The target is an HPt domain-containing protein from Nereida, possibly one domain of it: MIDWAQVRALQSDVGDEIFDEVVKIFDIETRGLIGALEGSTTDAERSKIAHGIRGSAVNFGMSDVVEAAKQIEQQPENVAHVATLRQAYDSTIDVFLTNLGAKRLNQEFG

The starting binder is a nanobody, numbered sequentially along its chain: QVQLVESGGGLVQPGRSLRLSCAASGYLFSIFGLAWYRQAPGKQRELVASINQVDITNYADSVKGRFTISRDNGKNTVYLQMNSLKPEDTAVYYCNVGELSYWGQGTQVTVSS

In silico complex, binder last:
């Protein structure tokens, strides 16, 4: 689930000129953190990386990603939660980018 | 609007210390890794130190052991502690968030006798 009011607030705060760059870099960095999480070997490492992902995802209103990251922080020894986070992110980012394009078109024709 | 405000630069003698600060917009601070760059007169801008969202740091060889990057998420601020300053550290120092194409004015550090 995506909190589009939070997304619009972020977009307004950063400005339209660089918002697409912000989204692109967020996606690149979050995929990098998920990859690091998948390669992690200690509970402390997993919890730390998940904390970073959660903080970043909050700004984009990605509640399913936030909750999946919280599960890892709470139970870092349960590596099945890492796959859950990957799935949540892959699904959410696809929905996010699809709907961001649609909302941008509405603003242009509105 | 993106805001990156560097501060803490100045004129200091060799061997002294300075602490640079960069205040960034809270949204961007939470999303991205952060870095300090510097640009000396007539040279290209170079990476000095970086810190990612999980506090993994990287340093240019020329500053390892002397400079420390850190972040305070509660204040949306990244710091560069610069110890044992040398004349070759003289430059304008810039912070950058997430490798965005937006850059602030920078803060001048001059190390001279």
């Amino acid at each position: 689930m995506i909190d589009w009011a939070q997304v619009r607030a972020l977009q307004s705060d950063v400005g339209d000129e660089i918002f697409d760059e912000v989204v692109k870099i967020f996606d690149i960095e979050t995929r990098g953190l998920i990859g690091a999480l998948e390669g992690s070997t200690t509970d402390a490492e997993r919890s730390k990386i998940a904390h970073g992902i959660r903080g970043s995802a909050v700004n984009f209103g990605m509640s399913d990603v936030v909750e999946a990251a919280k599960q890892i922080e709470q139970q870092p020894e349960n590596v099945a939660h890492v796959a859950t986070l990957r799935q949540a992110y892959d699904s959410t980012i696809d929905v996010f980018l699809t709907n961001l394009g649609a909302k941008r078109l509405n603003q242009e024709f509105g | 609007q993106v805001q990156l405000v560097e501060s803490g630069g100045g004129l200091v003698q060799p061997g002294r210390s300075l602490r640079l600060s960069c205040a960034a917009s809270g949204y961007l601070f939470s999303i991205f890794g952060l870095a300090w760059y510097r640009q000396a007169p007539g040279k290209q801008r170079e990476l000095v130190a970086s810190i990612n969202q999980v506090d993994i740091t990287n340093y240019a060889d020329s500053v390892k052991g002397r400079f420390t990057i850190s972040r305070d998420n509660g204040k949306n601020t990244v710091y560069l502690q610069m110890n044992s300053l040398k004349p070759e550290d003289t430059a304008v120092y810039y912070c950058n968030v997430g490798e965005l194409s937006y850059w602030g004015q920078g803060t001048q550090v001059t190390v001279s006798s």

All structures and binding outcomes here are computational predictions, not experimental measurements.

What happens when the binder's S101, a CDR3 serine that hydrogen-bonds to target E21 through both backbone and side chain, becomes lysine? S101K ranks about level with the starting design, which remains the incumbent. Despite their opposite charges, the lysine only grazes E21, while binder Q53 gains a hydrogen bond to target S56. Perhaps that gain offsets the loss, or perhaps the serine's bonds matter little here.

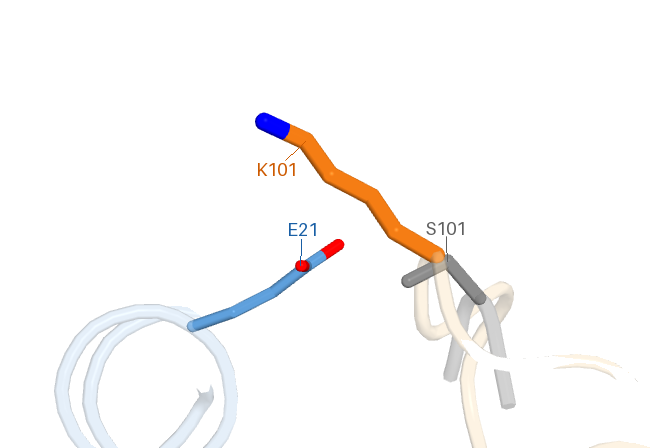
S101K is shown beside target E21, with the old side chain in gray, the new one in orange and the target in blue. The close-ups each come from a single predicted structure, whose polar contacts are dashed; the text counts only contacts that most of the models share.

How does the CDR1 pair S30Q and G33S fare, given that S30 merely brushes target G55, S56 and N59, and G33 bonds to target E29 through its backbone? The candidate ranks higher and becomes the incumbent. Q30 hardly reaches N59, and S33 keeps the backbone bond. Elsewhere, binder Y27 gains a backbone hydrogen bond to target D13, and binder I31 loses contact with target F26. Serine may steady the loop better than flexible glycine, but neither change can be credited alone.

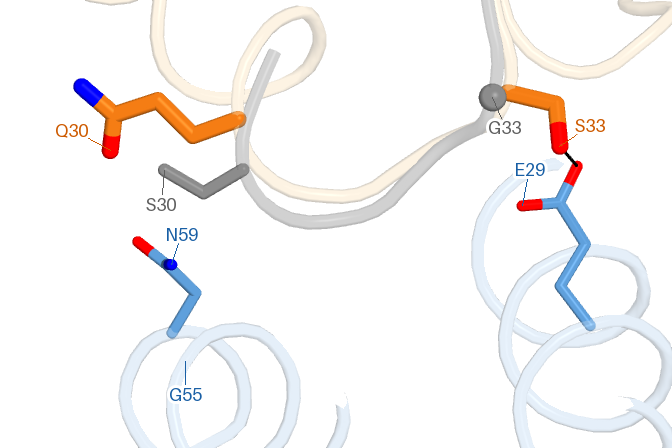
S30Q and G33S are shown with target E29, G55 and N59.

What if that serine, with its backbone bond to target E29, grows into asparagine? S33N is predicted to impair binding, so serine stays. Asparagine still hydrogen-bonds to E29, but the backbone bond is gone, which suggests that a larger side chain keeps the loop from approaching the glutamate in the same way.

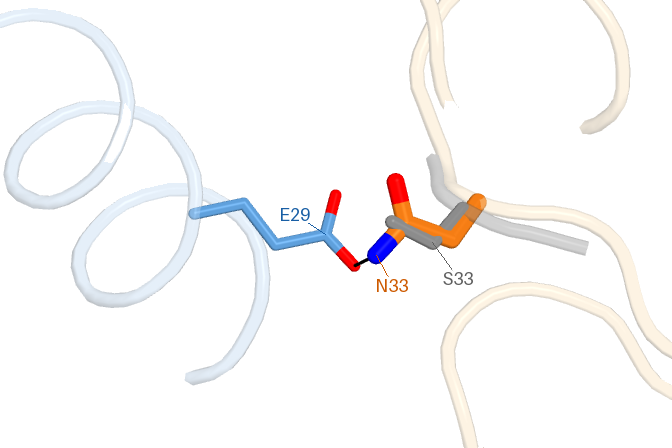
S33N is shown with target E29.

Binder Y27 in CDR1 lies against target A9, L10 and D13, with a backbone bond to D13, so what does Y27W do? It is predicted to be tolerated, without displacing the incumbent. Tryptophan keeps L10 and shifts onto target V14 and V22, while binder V2 loses V14 and binder L28 loses both. The larger ring seems to take over hydrophobic surface that its neighbors already covered.

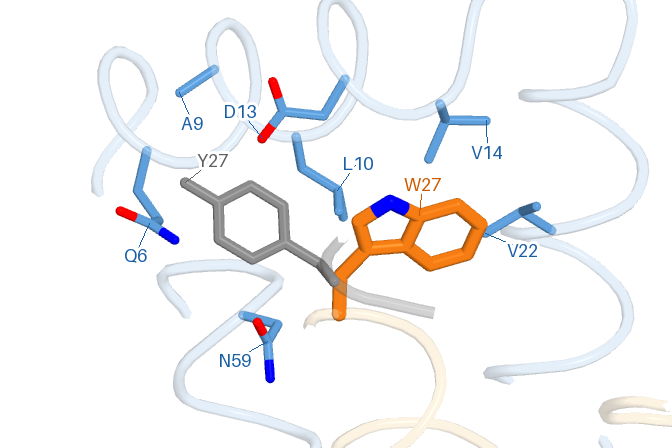
Y27W is shown among target A9, L10, D13, V14 and V22.

In CDR2, binder V54 rests on target L33, K48 and I49 and makes a backbone hydrogen bond to K48. What follows from V54Q? The candidate is far less likely to bind, by the model, and is dropped. It cannot be placed reliably on the target, so its contacts are unknown. A plausible cause is the cost of burying a polar amide against leucine and isoleucine.

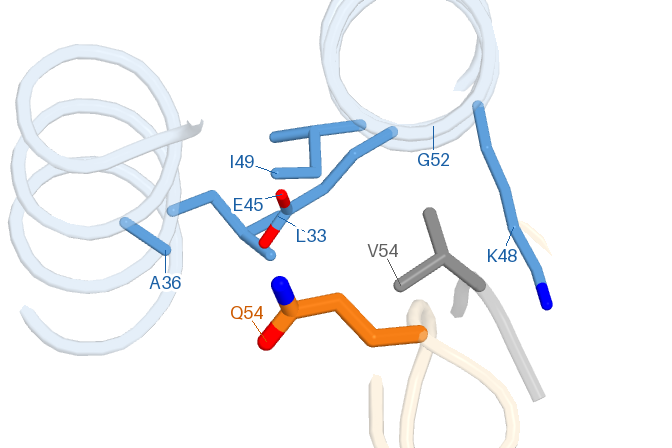
V54Q is shown with nearby target residues, including L33, K48 and I49.

What about G26K, at a CDR1 glycine that only skims target D13? The ranking hardly moves, and glycine stays. Lysine finds no lasting partner, although the loop's contacts shift. Binder S25 bonds to target D13, binder Q30 gains a backbone bond to target S56, and binder I31 regains target F26. Meanwhile binder Y27 loses its backbone bond to D13, and binder L28 leaves target V22. These gains and losses may cancel.

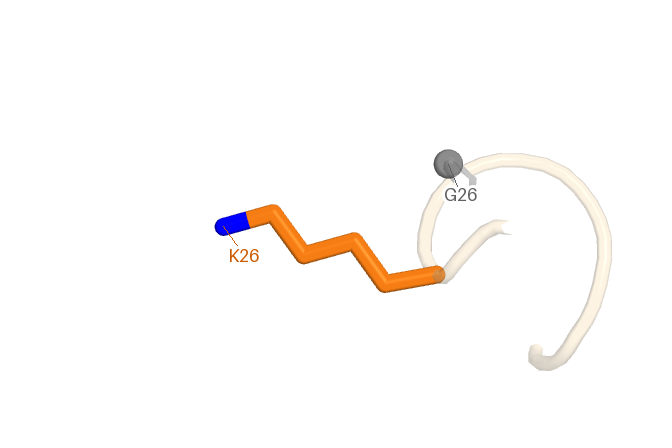
G26K is shown with the old binder laid onto the new pose and no target residue near enough to draw.

Binder I31 in CDR1 touches target N59 and F60 and bonds through its backbone to target S56. What happens when I31N comes with S33A, at the contact with target E29, and V54F, at the patch of target L33, K48 and I49? The combination is predicted to be severely damaging and is discarded. No dependable pose emerges. Asparagine may be too polar beside F60, or phenylalanine too bulky for valine's place, but the blame cannot be divided.

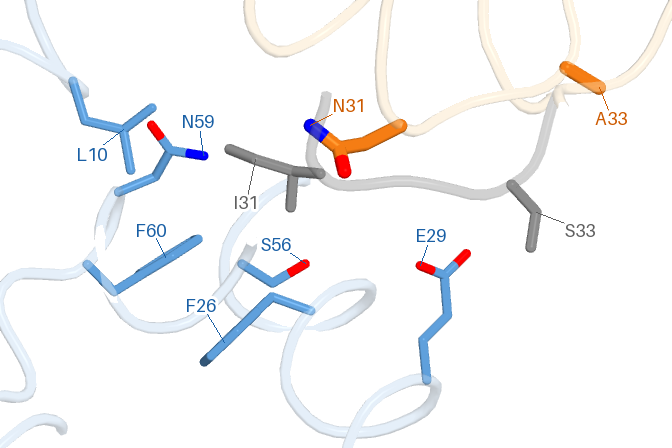
I31N and S33A are shown with target L10, F26, E29, S56, N59 and F60.

And if I31L alone replaces that isoleucine beside target S56, N59 and F60? The candidate is about as likely to bind, by the model, so the incumbent stands. Leucine keeps N59 and F60 and leans on S56 in place of the backbone bond. The site apparently accepts a differently branched hydrophobic side chain of the same size.

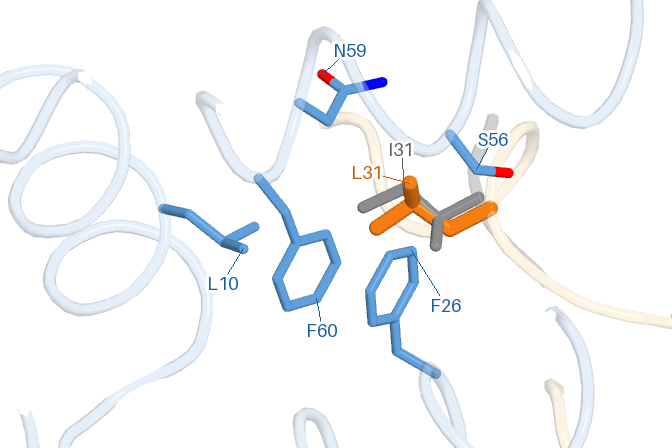
I31L is shown with target L10, F26, S56, N59 and F60.

Within CDR1, G26 lightly meets target D13, L28 covers target V14 and V22, and F32 spans target V22, I25, F26 and E29. What do G26Y, L28V and F32L do together? This candidate is expected to be a stronger binder, and all three changes carry forward. Yet Y26 has no stable contact, V28 scarcely reaches V14, L32 retains only I25 and F26, and binder Y27 loses its backbone bond to D13. The contacts do not explain the gain, though smaller side chains at 28 and 32 might let the loop settle more easily.

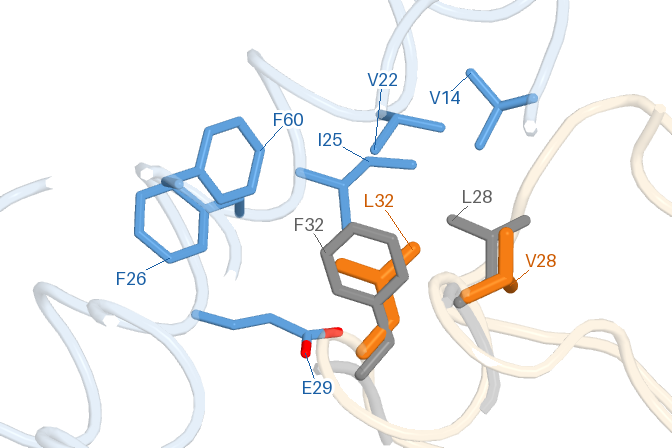
F32L and L28V are shown with target V14, V22, I25, F26, E29 and F60.

Binder S33 now hydrogen-bonds to target E29 through both backbone and side chain, so how does S33Y compare? It ranks lower, and serine is retained. Tyrosine lies against E29 without either bond, binder Q53 also loses its bond to E29, and binder L100 comes away from target V22. As with asparagine, extra bulk probably disturbs a close polar fit.

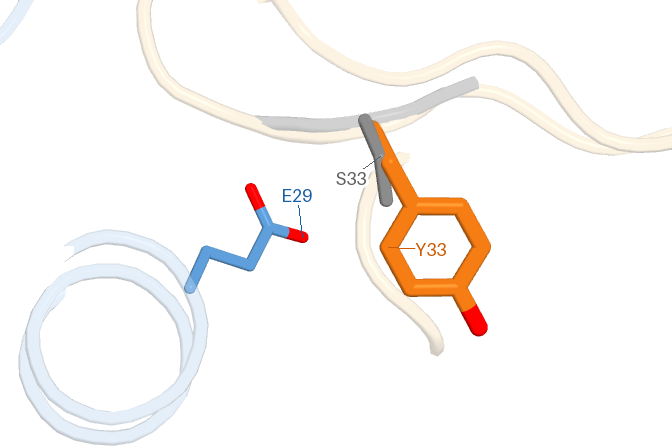
S33Y is shown with target E29.

What comes of pairing I31L with S101Q, when I31 sits against target L10, N59 and F60, and S101 bonds to target E21? The result is expected to be a weaker binder, and neither change is kept. Leucine trades L10 for target S56, glutamine makes only glancing contact with E21, and binder L32 picks up target E29. Losing the E21 bonds may contribute, but S101K loses them without penalty, and I31L alone is tolerated in an earlier incumbent. The cost may therefore depend on the pairing or on the altered CDR1.

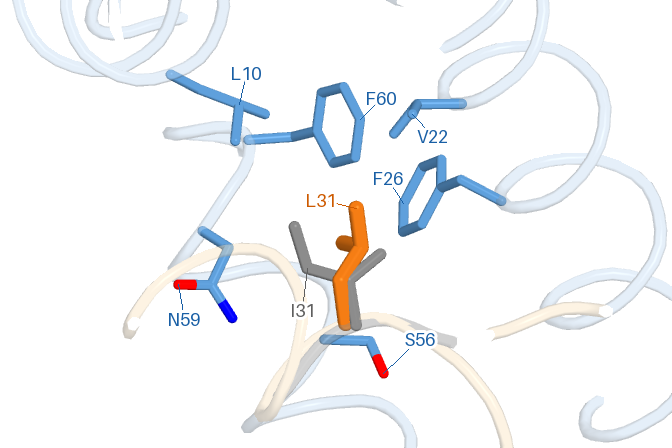
I31L is shown with target L10, V22, F26, S56, N59 and F60.

Suppose those same positions take I31H and S101E, while L100H replaces the CDR3 leucine resting on target E21, V22 and I25. Where does this candidate land? It ranks far lower, yields no trustworthy pose and is set aside. Histidines may suit the hydrophobic surfaces poorly, and the new glutamate may repel E21, though these effects are not tested separately.

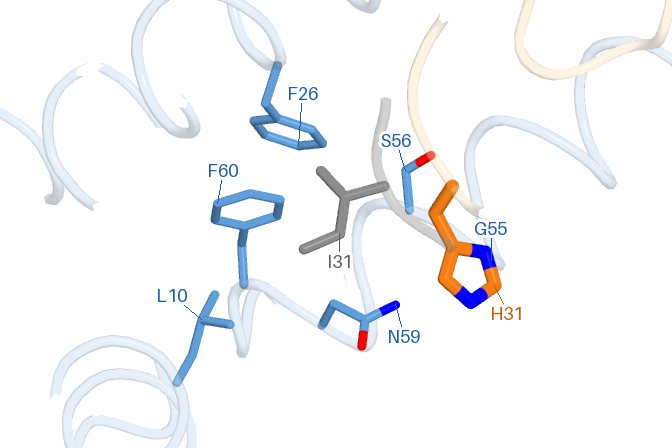
I31H is shown with target L10, F26, G55, S56, N59 and F60.

Binder L34 in CDR1 has no consistent contact with the target, so what should we expect of L34K? It is predicted to be advantageous and joins the incumbent. Lysine has no steady target partner either, but binder Y26 gains a hydrogen bond to target N59, binder Y27 meets target A9, and binder Q30 settles against N59. Binder V54 loses its packing against target K48. The benefit is probably indirect, through the way CDR1 sits.

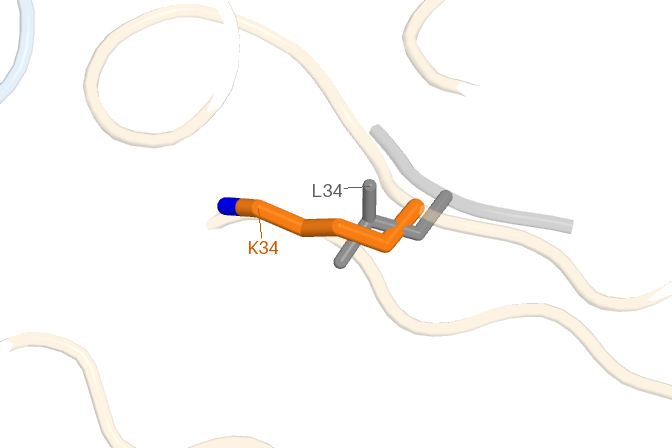
L34K is shown with no target residue near enough to draw.

Binder Y27 now touches target A9, L10, D13 and N59, while S33 and S101 still bond to target E29 and E21, respectively. What is the effect of Y27S, S33F and S101D? Together they are predicted to impair binding greatly, and the incumbent stays. The model settles on no reliable arrangement. Removing an aromatic ring, crowding E29 and putting an acid beside E21 could each contribute.

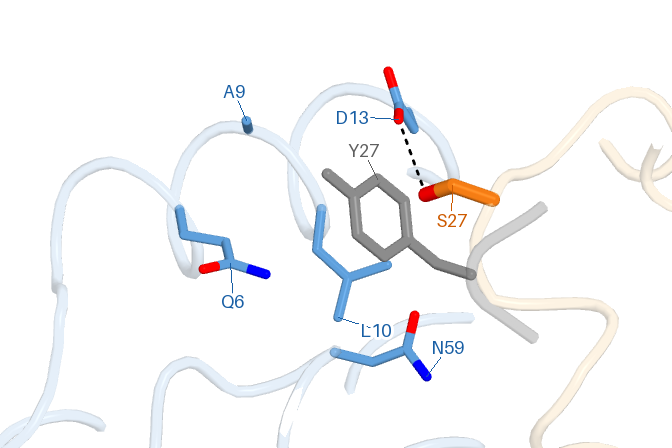
Y27S is shown with target Q6, A9, L10, D13 and N59.

What if the same tyrosine takes Y27F, along with Y26A, where Y26 bonds to target N59, and L100M, where L100 contacts target I18, E21, V22 and I25? By the model, the candidate is less likely to bind, and it is not adopted. Alanine has no lasting contact, phenylalanine keeps target A9, L10 and D13 but loses N59, and methionine holds only I25. Reduced contact around N59, thinner packing by CDR3, or both may be responsible.

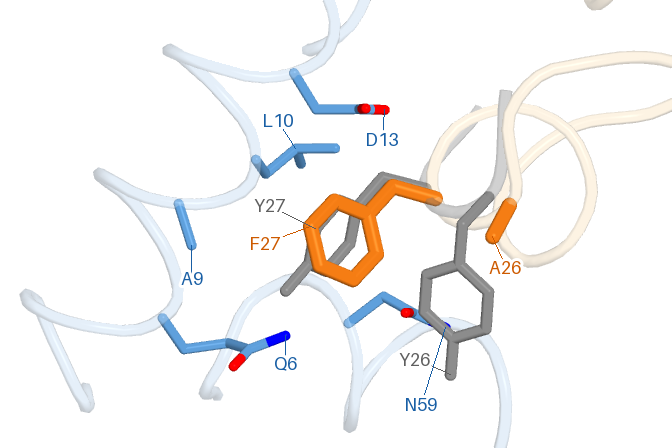
Y27F and Y26A are shown with target Q6, A9, L10, D13 and N59.

Binder V54 currently nestles against target L33 and I49, with a backbone bond to target K48. How does V54I fare? It is predicted to improve binding and is carried forward. Isoleucine packs against L33, I49 and also K48, although the backbone bond is no longer seen. Its extra carbon probably fills the patch better while preserving the nonpolar character that glutamine lacks.

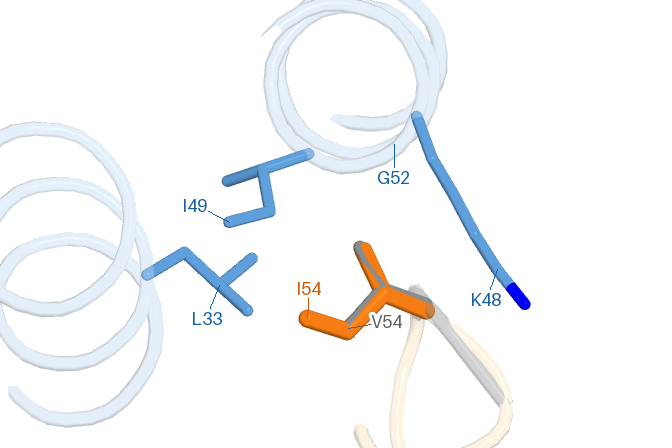
V54I is shown with target L33, K48, I49 and G52.

That candidate is the best overall, ranking far higher than the start, with a confidently predicted interface. It carries G26Y, L28V, S30Q, F32L, G33S, L34K and V54I: QVQLVESGGGLVQPGRSLRLSCAASYYVFQILSKAWYRQAPGKQRELVASINQIDITNYADSVKGRFTISRDNGKNTVYLQMNSLKPEDTAVYYCNVGELSYWGQGTQVTVSS

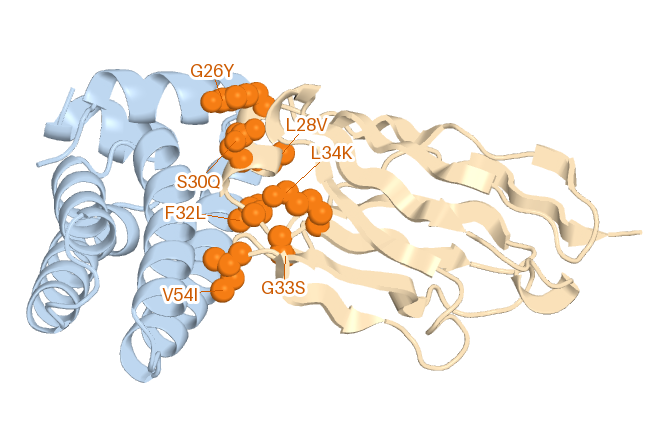
The whole final complex is shown with the target in pale blue, the binder in pale orange and the side chains that differ from the start as orange spheres.

What, then, does this target want from a binder? The predictions favor aliphatic side chains on its hydrophobic surfaces: binder I31 against target L10, F26 and F60, L32 against target I25 and F26, I54 against target L33, K48 and I49, and L100 against target E21, V22 and I25. They favor a small serine at binder position 33, bonding to target E29 alongside binder Q53. The best design also has tyrosines at 26 and 27 near target N59, with Y27 covering target A9, L10 and D13, and a serine at 101 bonding to target E21. Lysine at 34 is favored even without a steady contact of its own.

The predictions disfavor larger residues at binder position 33 and polar glutamine at 54. On the weaker evidence of combined changes, they also argue against polar residues at 31 and 100, an acid at 101, a bulky ring at 54, and removing the tyrosines at 26 and 27.